The target is a lipocalin-like domain-containing protein from leotiomyceta.

Target sequence: MERPKSLRSQLTGSWSLESYYAYLPKDPSDIYHPMGPNATGIIMYEIERNGSPMYTSDGYMSAQLCNPEPSSTAAQPYIAYTGAFWLDEAGDEKGPLLHHQMRDSNLSALRGDVQRRLMKITDENDGSRYLTLAPEGPMVIGPDGLERVLVVRWKRLEDNSDGLRSHPSKDVGGKL

Starting binder sequence: MRRKKTPEEREAARRLKAMPKRLLPRIAGFWEFSADQLERIANDPDAEWSDEVKAALRFAAMLVRAAEARR

Co-folded model of the target and the binder:
Amino acid sequence: MERPKSLRSQLTGSWSLESYYAYLPKDPSDIYHPMGPNATGIIMYEIERNGSPMYTSDGYMSAQLCNPEPSSTAAQPYIAYTGAFWLDEAGDEKGPLLHHQMRDSNLSALRGDVQRRLMKITDENDGSRYLTLAPEGPMVIGPDGLERVLVVRWKRLEDNSDGLRSHPSKDVGGKL
Amino acid sequence: MRRKKTPEEREAARRLKAMPKRLLPRIAGFWEFSADQLERIANDPDAEWSDEVKAALRFAAMLVRAAEARR
Repeated sequence: MERPKSLRSQLTGSWSLESYYAYLPKDPSDIYHPMGPNATGIIMYEIERNGSPMYTSDGYMSAQLCNPEPSSTAAQPYIAYTGAFWLDEAGDEKGPLLHHQMRDSNLSALRGDVQRRLMKITDENDGSRYLTLAPEGPMVIGPDGLERVLVVRWKRLEDNSDGLRSHPSKDVGGKL
Repeated sequence: MRRKKTPEEREAARRLKAMPKRLLPRIAGFWEFSADQLERIANDPDAEWSDEVKAALRFAAMLVRAAEARR
């Protein structure tokens, strides 16, 4: 078997939201969906190839999560943020630790904060690859005030060939 | 000028106070934040949150803060 690529290398690219849920540790079948059962989203990671030390900044990321069926009183249909990321591959006793800087966000009060995520990449027999992100421990999630384990699971999107796409050229004839 | 609330207005106020729990599933992503972060979101002067959303965010912050204090 070939040696697997580094976690940082495997992380690079785009991932589509597969599931976003929180379960009760004492009864894992008790599942709460903070963004509804049909949440959608994309998360992307691009490694910065010049100038940054490996363990101080690895590059930039972008995340969007959307509740496609918000209630009539929904505060907003989605959460979005972009910023730097860095990965501590050694992590601590719980595994590798991924950091997301919220440099820009639709939640402007949080600009500059850093979110920490336990991460795991798994490969399935059909060639699919998944990224699982979770907070470092249980959190209060939902109106019952109970602590739950939040899990966000992303499926790897296929690359578009050699990273280039044809698209129509525009305005070459825009003389009027 | 203040006026005395009708029974209907008092019932509406009670329902509004209970509404933050009904809104909590709808403030998606906010559960991933600390009590201090939730309070900053709720109190952001540049955000145009409704009174209902502000109440829901502050209620969530209270729940998170209670859990943090138990650690």

All structures and binding effects described here are computed, and none has been measured.

## Step 1: binder positions 23 and 26

With p.Leu23Tyr and p.Arg26Ala, the modelled interaction gets much weaker. In the parent sequence, both residues lie in helix 2: Leu23 has no lasting target contact, and Arg26 only grazes the target's Ala74, Ala75 and Gln76. The variant cannot be placed reliably, a loss these sparse contacts do not explain.

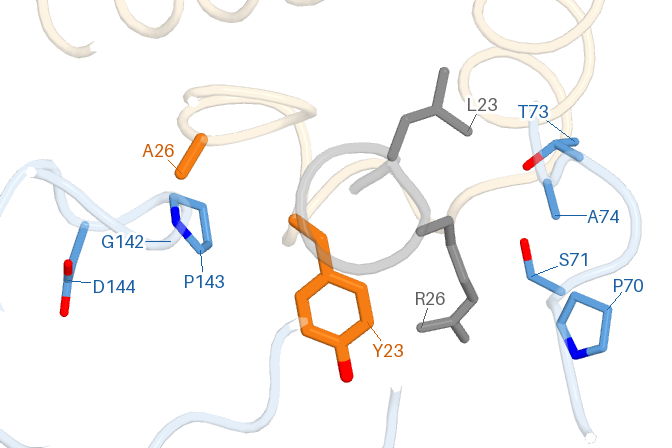
Mutations p.Leu23Tyr and p.Arg26Ala near target Thr73, Ala74 and Pro143, with old side chains gray, new ones orange and target residues blue. Dashes in these pictures mark polar contacts in a single prediction; the discussion ignores those that don't recur across predictions.

## Step 2: binder positions 31 and 33

The pair p.Trp31Asp and p.Phe33Trp is predicted to be strongly deleterious. The parent's Trp31 lies against target Val140, Ile141 and Gly142, and its Phe33 against Leu107 and Leu110. No dependable binding position emerges for the variant. Putting a charge on one hydrophobic patch or crowding the other could each be responsible.

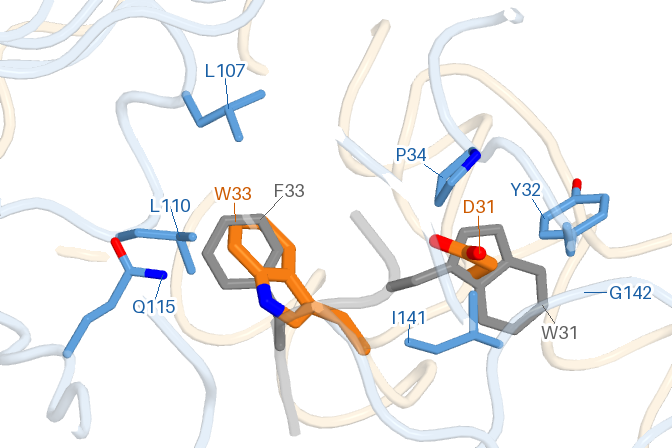
Mutations p.Trp31Asp and p.Phe33Trp on the parent's pose, with target Leu107, Leu110, Ile141 and Gly142.

## Step 3: binder positions 32 and 46

The predicted effect of p.Glu32Gln with p.Asp46Glu is positive. In helix 2, Gln32 gives up the glutamate's salt bridge to target Arg117, but keeps the hydrogen bond to Tyr20 and settles against Tyr20 and Pro34. The binder's longer loop residue Glu46 reaches target Ser108 with a hydrogen bond and Arg111 with a salt bridge, where Asp46 made no steady contact. Either change may supply the gain, and both enter the parent sequence.

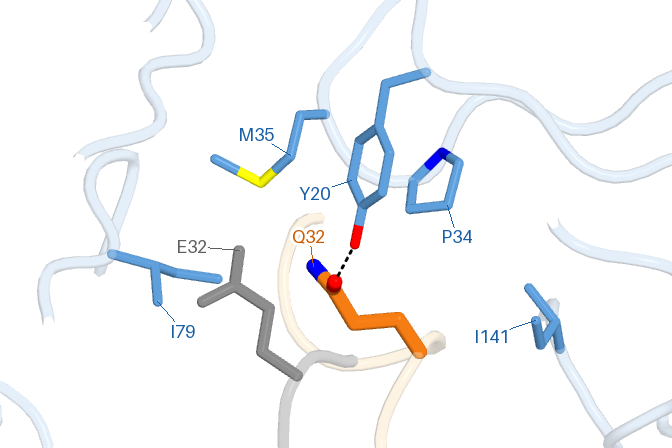
Mutation p.Glu32Gln among target Tyr20, Pro34, Met35 and Ile79.

## Step 4: binder positions 5, 29 and 71

Combining p.Lys5Met, p.Gly29Pro and p.Arg71Lys makes the modelled interaction stronger. In helix 2, Pro29 rests on target Met35 and Ala74, adding nonpolar surface where glycine offered little. The binder's terminal Lys71 retains the salt bridge to target Glu147 and adds a hydrogen bond to the Pro138 backbone. Position 5 stays clear of the target. The contributions cannot be separated, and all three mutations are carried forward.

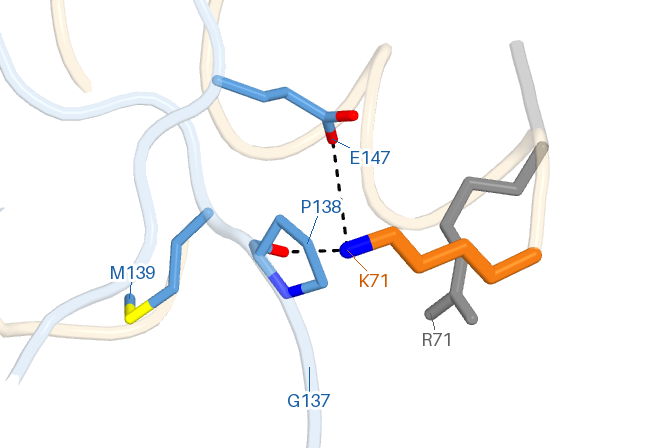
Mutation p.Arg71Lys beside target Pro138 and Glu147.

## Step 5: binder positions 37 and 46

For p.Gln37Met with p.Glu46Gln, the predicted effect is negative. In helix 3, Met37 contacts target Ala109, Leu110 and Asp113, but cannot replace the glutamine's hydrogen bond to Asp113. Binder position 46 keeps its bond to target Ser108, so leaving the aspartate without this polar partner is the likelier cost. The parent sequence stays.

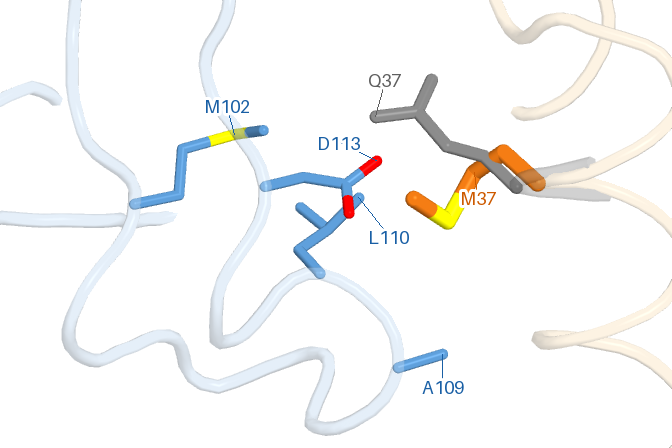
Mutation p.Gln37Met with target Ala109, Leu110 and Asp113.

## Step 6: binder positions 2, 32 and 71

Together, p.Arg2Lys, p.Gln32Thr and p.Lys71Asn are predicted to be deleterious. Position 2 is off the interface before and after. Thr32 loses the hydrogen bond to target Tyr20, while Asn71 loses both the bond to the target's Pro138 backbone and the salt bridge to Glu147. These shorter side chains probably lack the reach, and the variant is dropped.

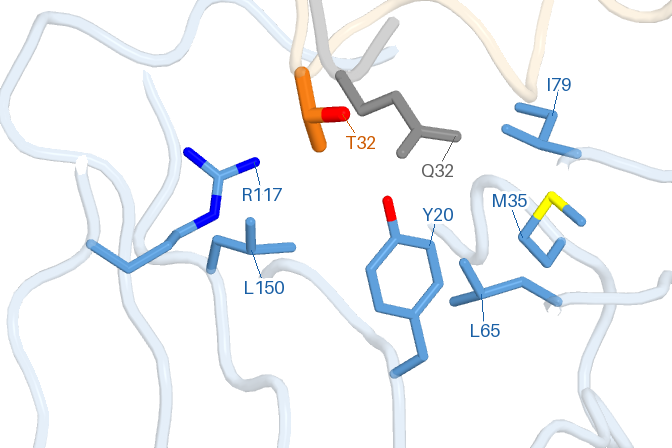
Mutation p.Gln32Thr near target Tyr20, Met35 and Arg117.

## Step 7: binder position 13

On its own, p.Ala13Val is predicted to be beneficial. Ala13 in helix 1 had no steady partner, whereas the larger valine meets target Asp144, and binder Met5 now touches Gly145. The gain plausibly comes from covering more of this target loop. Val13 joins the parent sequence.

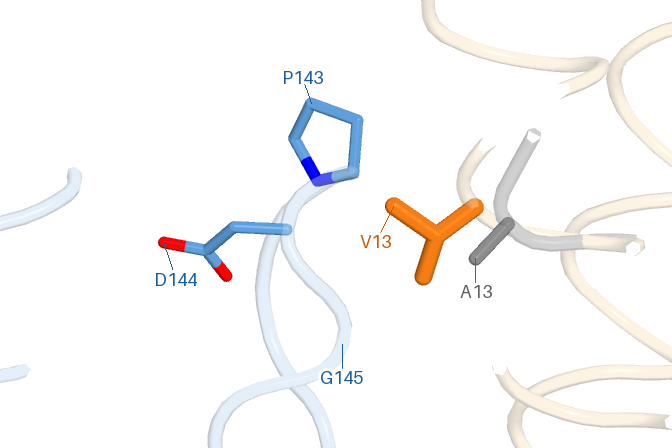
Mutation p.Ala13Val beside target Pro143, Asp144 and Gly145.

## Step 8: binder positions 63 and 67

The mutations p.Leu63Arg and p.Ala67Leu, both in helix 4, leave the modelled interaction far weaker. Arg63 trades the leucine's contacts with target Val140 and Gly145 for Ile141, and Leu67 presses against Pro138 and Glu147. Meanwhile, binder Met5, Val13 and Leu16 lose the target's Pro143–Gly145 stretch. The added bulk or charge may disturb how this loop sits against the binder.

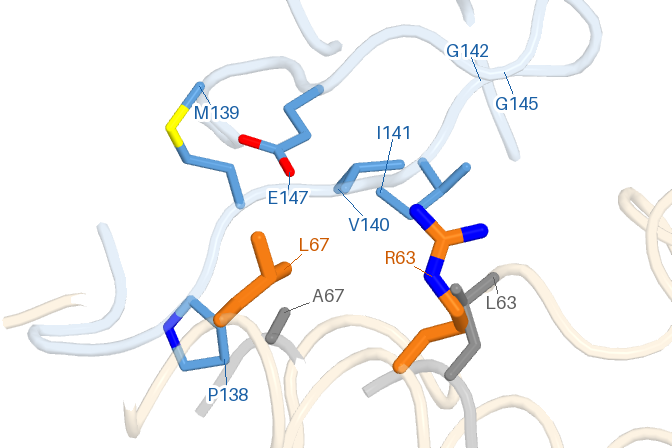
Mutations p.Leu63Arg and p.Ala67Leu with target Pro138, Val140, Ile141 and Glu147.

## Step 9: binder positions 41, 63 and 64

A strongly negative effect is predicted for p.Ile41Phe, p.Leu63Phe and p.Val64Pro. In the parent, Ile41 covers target Leu110, and Leu63 and Val64 both meet Val140. The variant has no trustworthy placement. Proline could disrupt helix 4, and either phenylalanine could crowd its site, so the cause is unresolved.

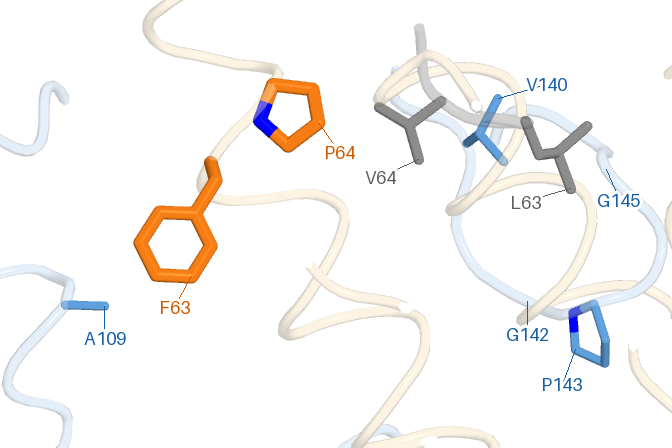
Mutations p.Leu63Phe and p.Val64Pro on the parent's pose, near target Val140 and Gly145.

## Step 10: binder positions 24 and 63

When p.Leu24Gln accompanies p.Leu63Phe, the modelled interaction gets weaker. Polar Gln24 in helix 2 gives up the leucine's contact with target Pro143. Phe63 moves off target Val140 to lie along Pro143, Asp144 and Gly145, while binder Met5 and Val13 lose their hold there. The ring may simply displace existing contacts, and neither mutation is kept.

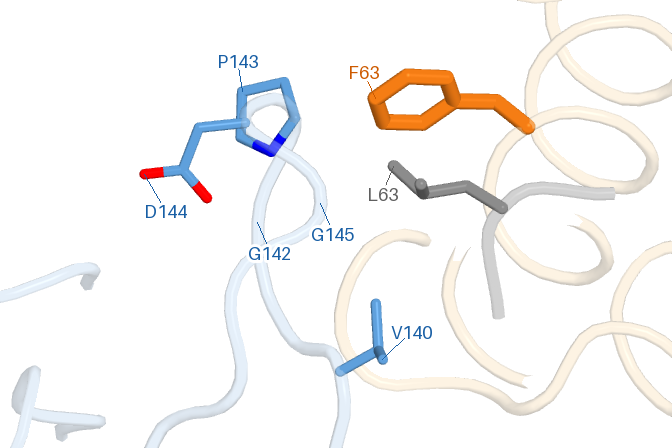
Mutation p.Leu63Phe along target Val140, Pro143, Asp144 and Gly145.

## Step 11: binder positions 22 and 25

With p.Arg22Ser and p.Pro25Asp, the modelled interaction gets stronger. Both sit in helix 2 at the rim of the interface. Ser22 drops a faint contact with target Thr73, and Asp25 brushes Ser71 and Pro77 instead of Thr73 and Ala74. The benefit may be indirect, since binder Pro29 shifts onto target Ile79 and binder Gln32 gains a hydrogen bond to Arg117. Both mutations pass into the parent sequence.

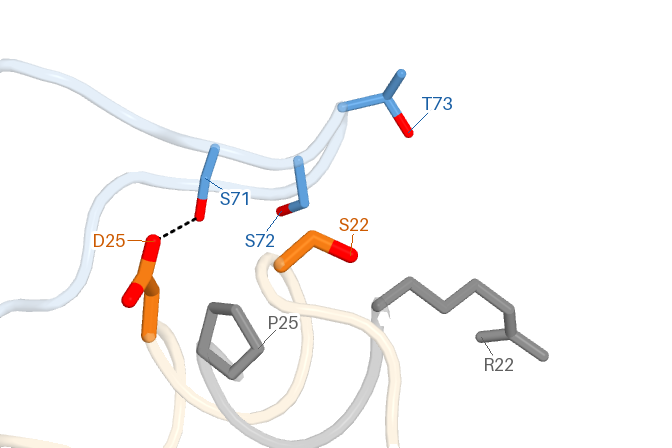
Mutations p.Arg22Ser and p.Pro25Asp near target Ser71, Ser72 and Thr73.

## Step 12: binder position 46

Tested alone, p.Glu46Gln is predicted to be neutral. In this parent, Glu46 only skims target Ser108, and glutamine does the same, so the charge seems to matter little. This also points to Met37 as the cost in step 5, although that parent differed. Glu46 stays.

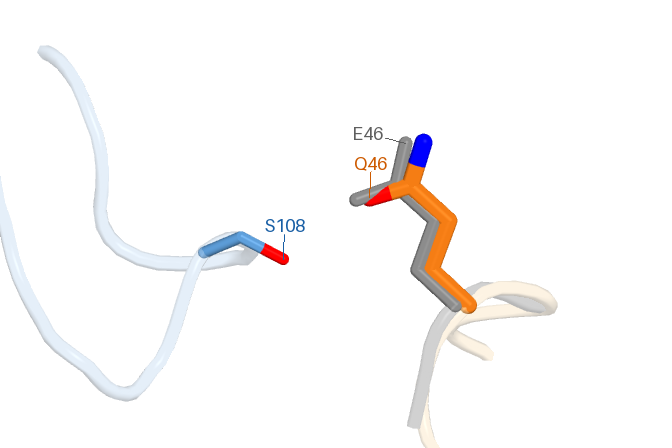
Mutation p.Glu46Gln next to target Ser108.

## Step 13: binder position 46

The mutation p.Glu46Gly leaves the modelled interaction essentially unchanged. Removing the side chain ends the marginal contact with target Ser108, suggesting that this loop position carries little of the interface in the current pose. The parent sequence is retained.

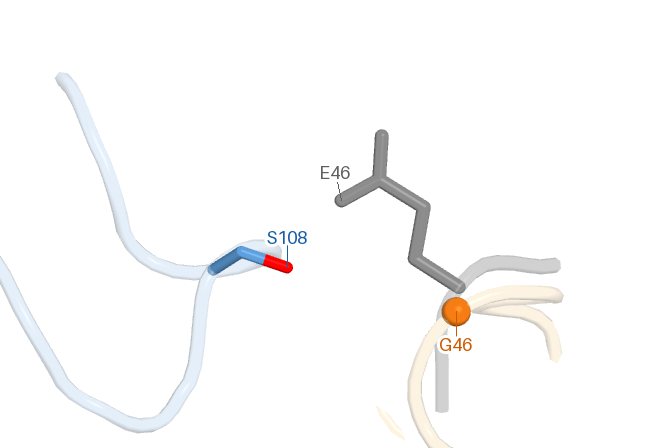
Mutation p.Glu46Gly next to target Ser108.

## Step 14: binder position 71

The predicted effect of p.Lys71Leu is negative. Leucine can form neither the salt bridge to target Glu147 nor the side-chain hydrogen bond to the Pro138 backbone, and it finds no other partner. Binder Arg70 picks up Glu147, apparently without compensating, and binder Gln32 loses its bond to target Arg117. This single mutation supports keeping a long, positively charged residue at the terminus.

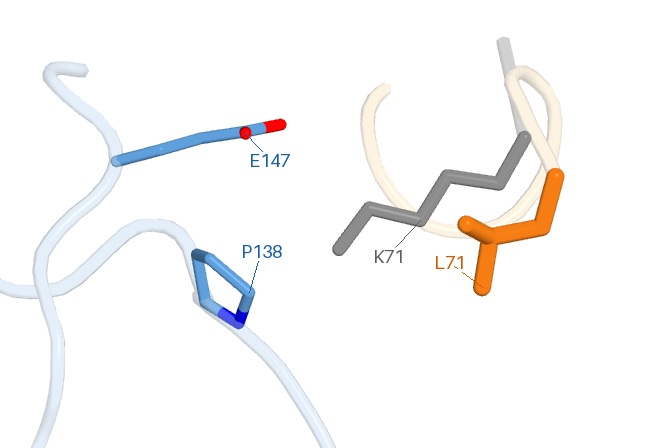
Mutation p.Lys71Leu with target Pro138 and Glu147.

## Step 15: binder positions 22, 25 and 26

The set p.Ser22Arg, p.Asp25Pro and p.Arg26Glu is predicted to be highly deleterious. It reverses step 11 and flips the charge at position 26. Glu26 lies against target Thr73, Ala74 and Ala75, with a backbone hydrogen bond to Ala75, but the links from binder Pro29 to target Ile79 and from binder Gln32 to target Arg117 disappear. Closer contact at this rim seems a poor exchange for them, though Glu26's own share is unknown.

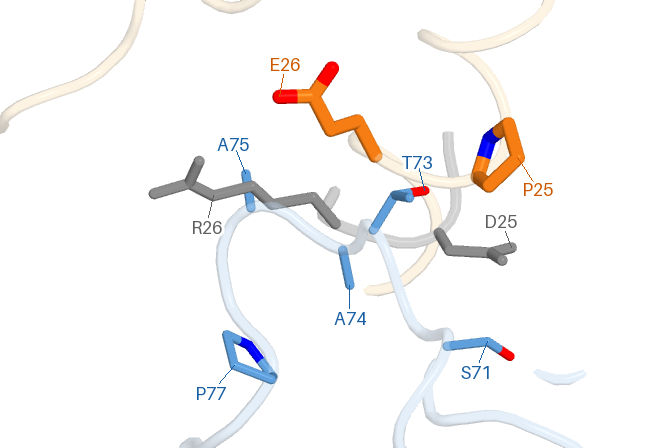
Mutations p.Asp25Pro and p.Arg26Glu beside target Thr73, Ala74, Ala75 and Pro77.

## Step 16: binder positions 31 and 71

Under p.Trp31Thr and p.Lys71Tyr, the modelled interaction gets much weaker. Trp31 spanned target Tyr32 and Val140 through Pro143, whereas the small threonine reaches only Met139 and Ile141. Tyr71 leans on target Gly137 and Pro138 without the lysine's polar bonds. The binder shifts, and its Met5, Val13 and Leu16 come off the target. As in step 2, losing the broad indole ring probably contributes, but here the lysine is lost too.

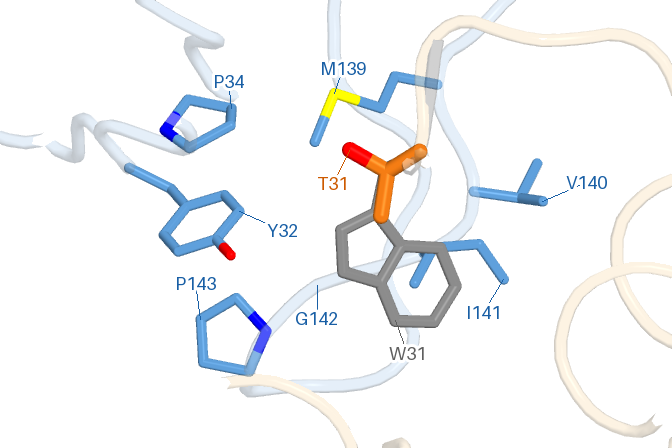
Mutation p.Trp31Thr with target Tyr32 and Met139 through Pro143.

## Step 17: binder positions 16, 41 and 46

For p.Leu16Val, p.Ile41Thr and p.Glu46Leu, the predicted effect is strongly negative. The parent's Leu16 in helix 1 touches target Pro143, and its Ile41 in helix 3 touches Leu110. The variant yields no credible bound arrangement. Because position 46 tolerated glutamine and glycine, shrinking these hydrophobic side chains is the more plausible cause.

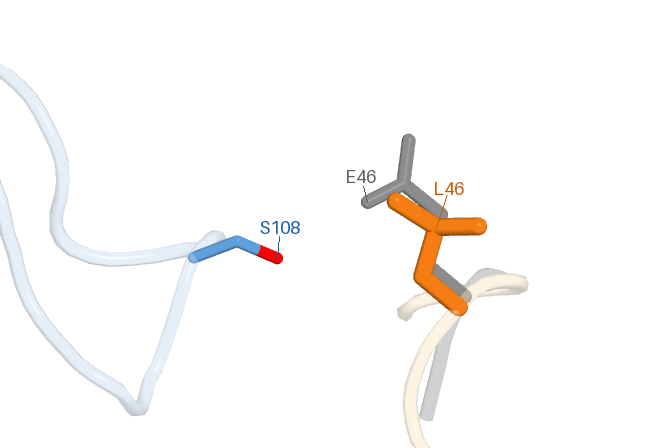
Mutation p.Glu46Leu on the parent's pose, near target Ser108.

## Step 18: binder positions 46 and 63

Pairing p.Glu46Arg with p.Leu63Val makes the modelled interaction weaker. Arg46 forms a hydrogen bond to target Ser108, and Val63 rests on Val140, which leucine only grazed along with Gly145. These contacts do not account for the decline, though valine is generally less suited to a helix than leucine. The parent sequence stands.

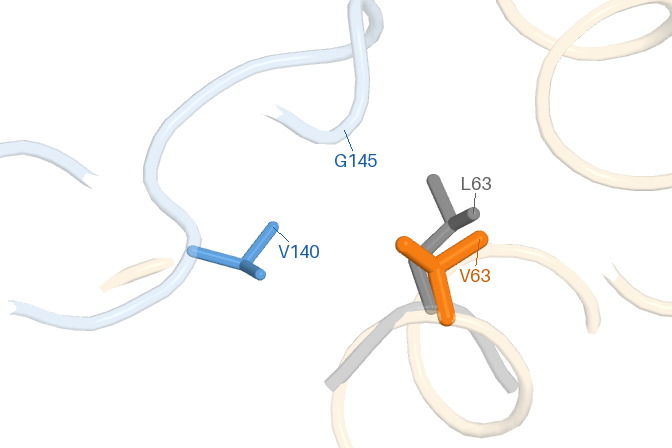
Mutation p.Leu63Val beside target Val140 and Gly145.

## The resulting design

The best design comes from step 11 and also carries the mutations of steps 3, 4 and 7. Its modelled interaction is much stronger than the starting binder's, and its interface is predicted with confidence.

Final binder sequence: MRRKMTPEEREAVRRLKAMPKSLLDRIAPFWQFSADQLERIANDPEAEWSDEVKAALRFAAMLVRAAEARK

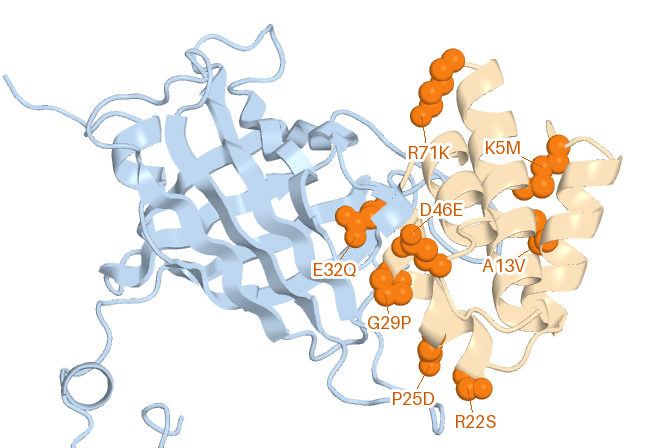
The final complex, with the target pale blue, the binder pale orange and side chains that differ from the start as orange spheres.

## What the predictions favor

The predictions favor nonpolar cover for the target's Val140–Gly145 loop, with a broad aromatic at binder Trp31 and aliphatic side chains at Val13, Leu16, Leu24 and Val64. On the target's Ile79, Leu107 and Leu110 surface, they favor the hydrophobic group of binder Pro29, Phe30, Phe33 and Ile41. Most of these preferences rest on contacts or combined mutations, with only Val13 tested alone.

The favored polar side chains are long enough to reach their partners. Binder Gln32 bonds to target Tyr20 and Arg117, binder Gln37 and Arg40 engage target Asp113, and binder Lys71 holds target Glu147 and the Pro138 backbone. Binder Asp44 adds a hydrogen bond to target Ser108, while nearby binder position 46 tolerates glutamate, glutamine or glycine.

The predictions argue against shrinking the binder's hydrophobic anchors or making them polar, and against removing the positive charge at position 71. Adding bulk or proline to the target-facing side of helix 4 is also disfavored, and every variant that replaced binder Leu63 fared worse, though always alongside other mutations. Near the target's Thr73–Ala75 rim, the favored design keeps only light contact, using binder Ser22, Asp25 and Arg26.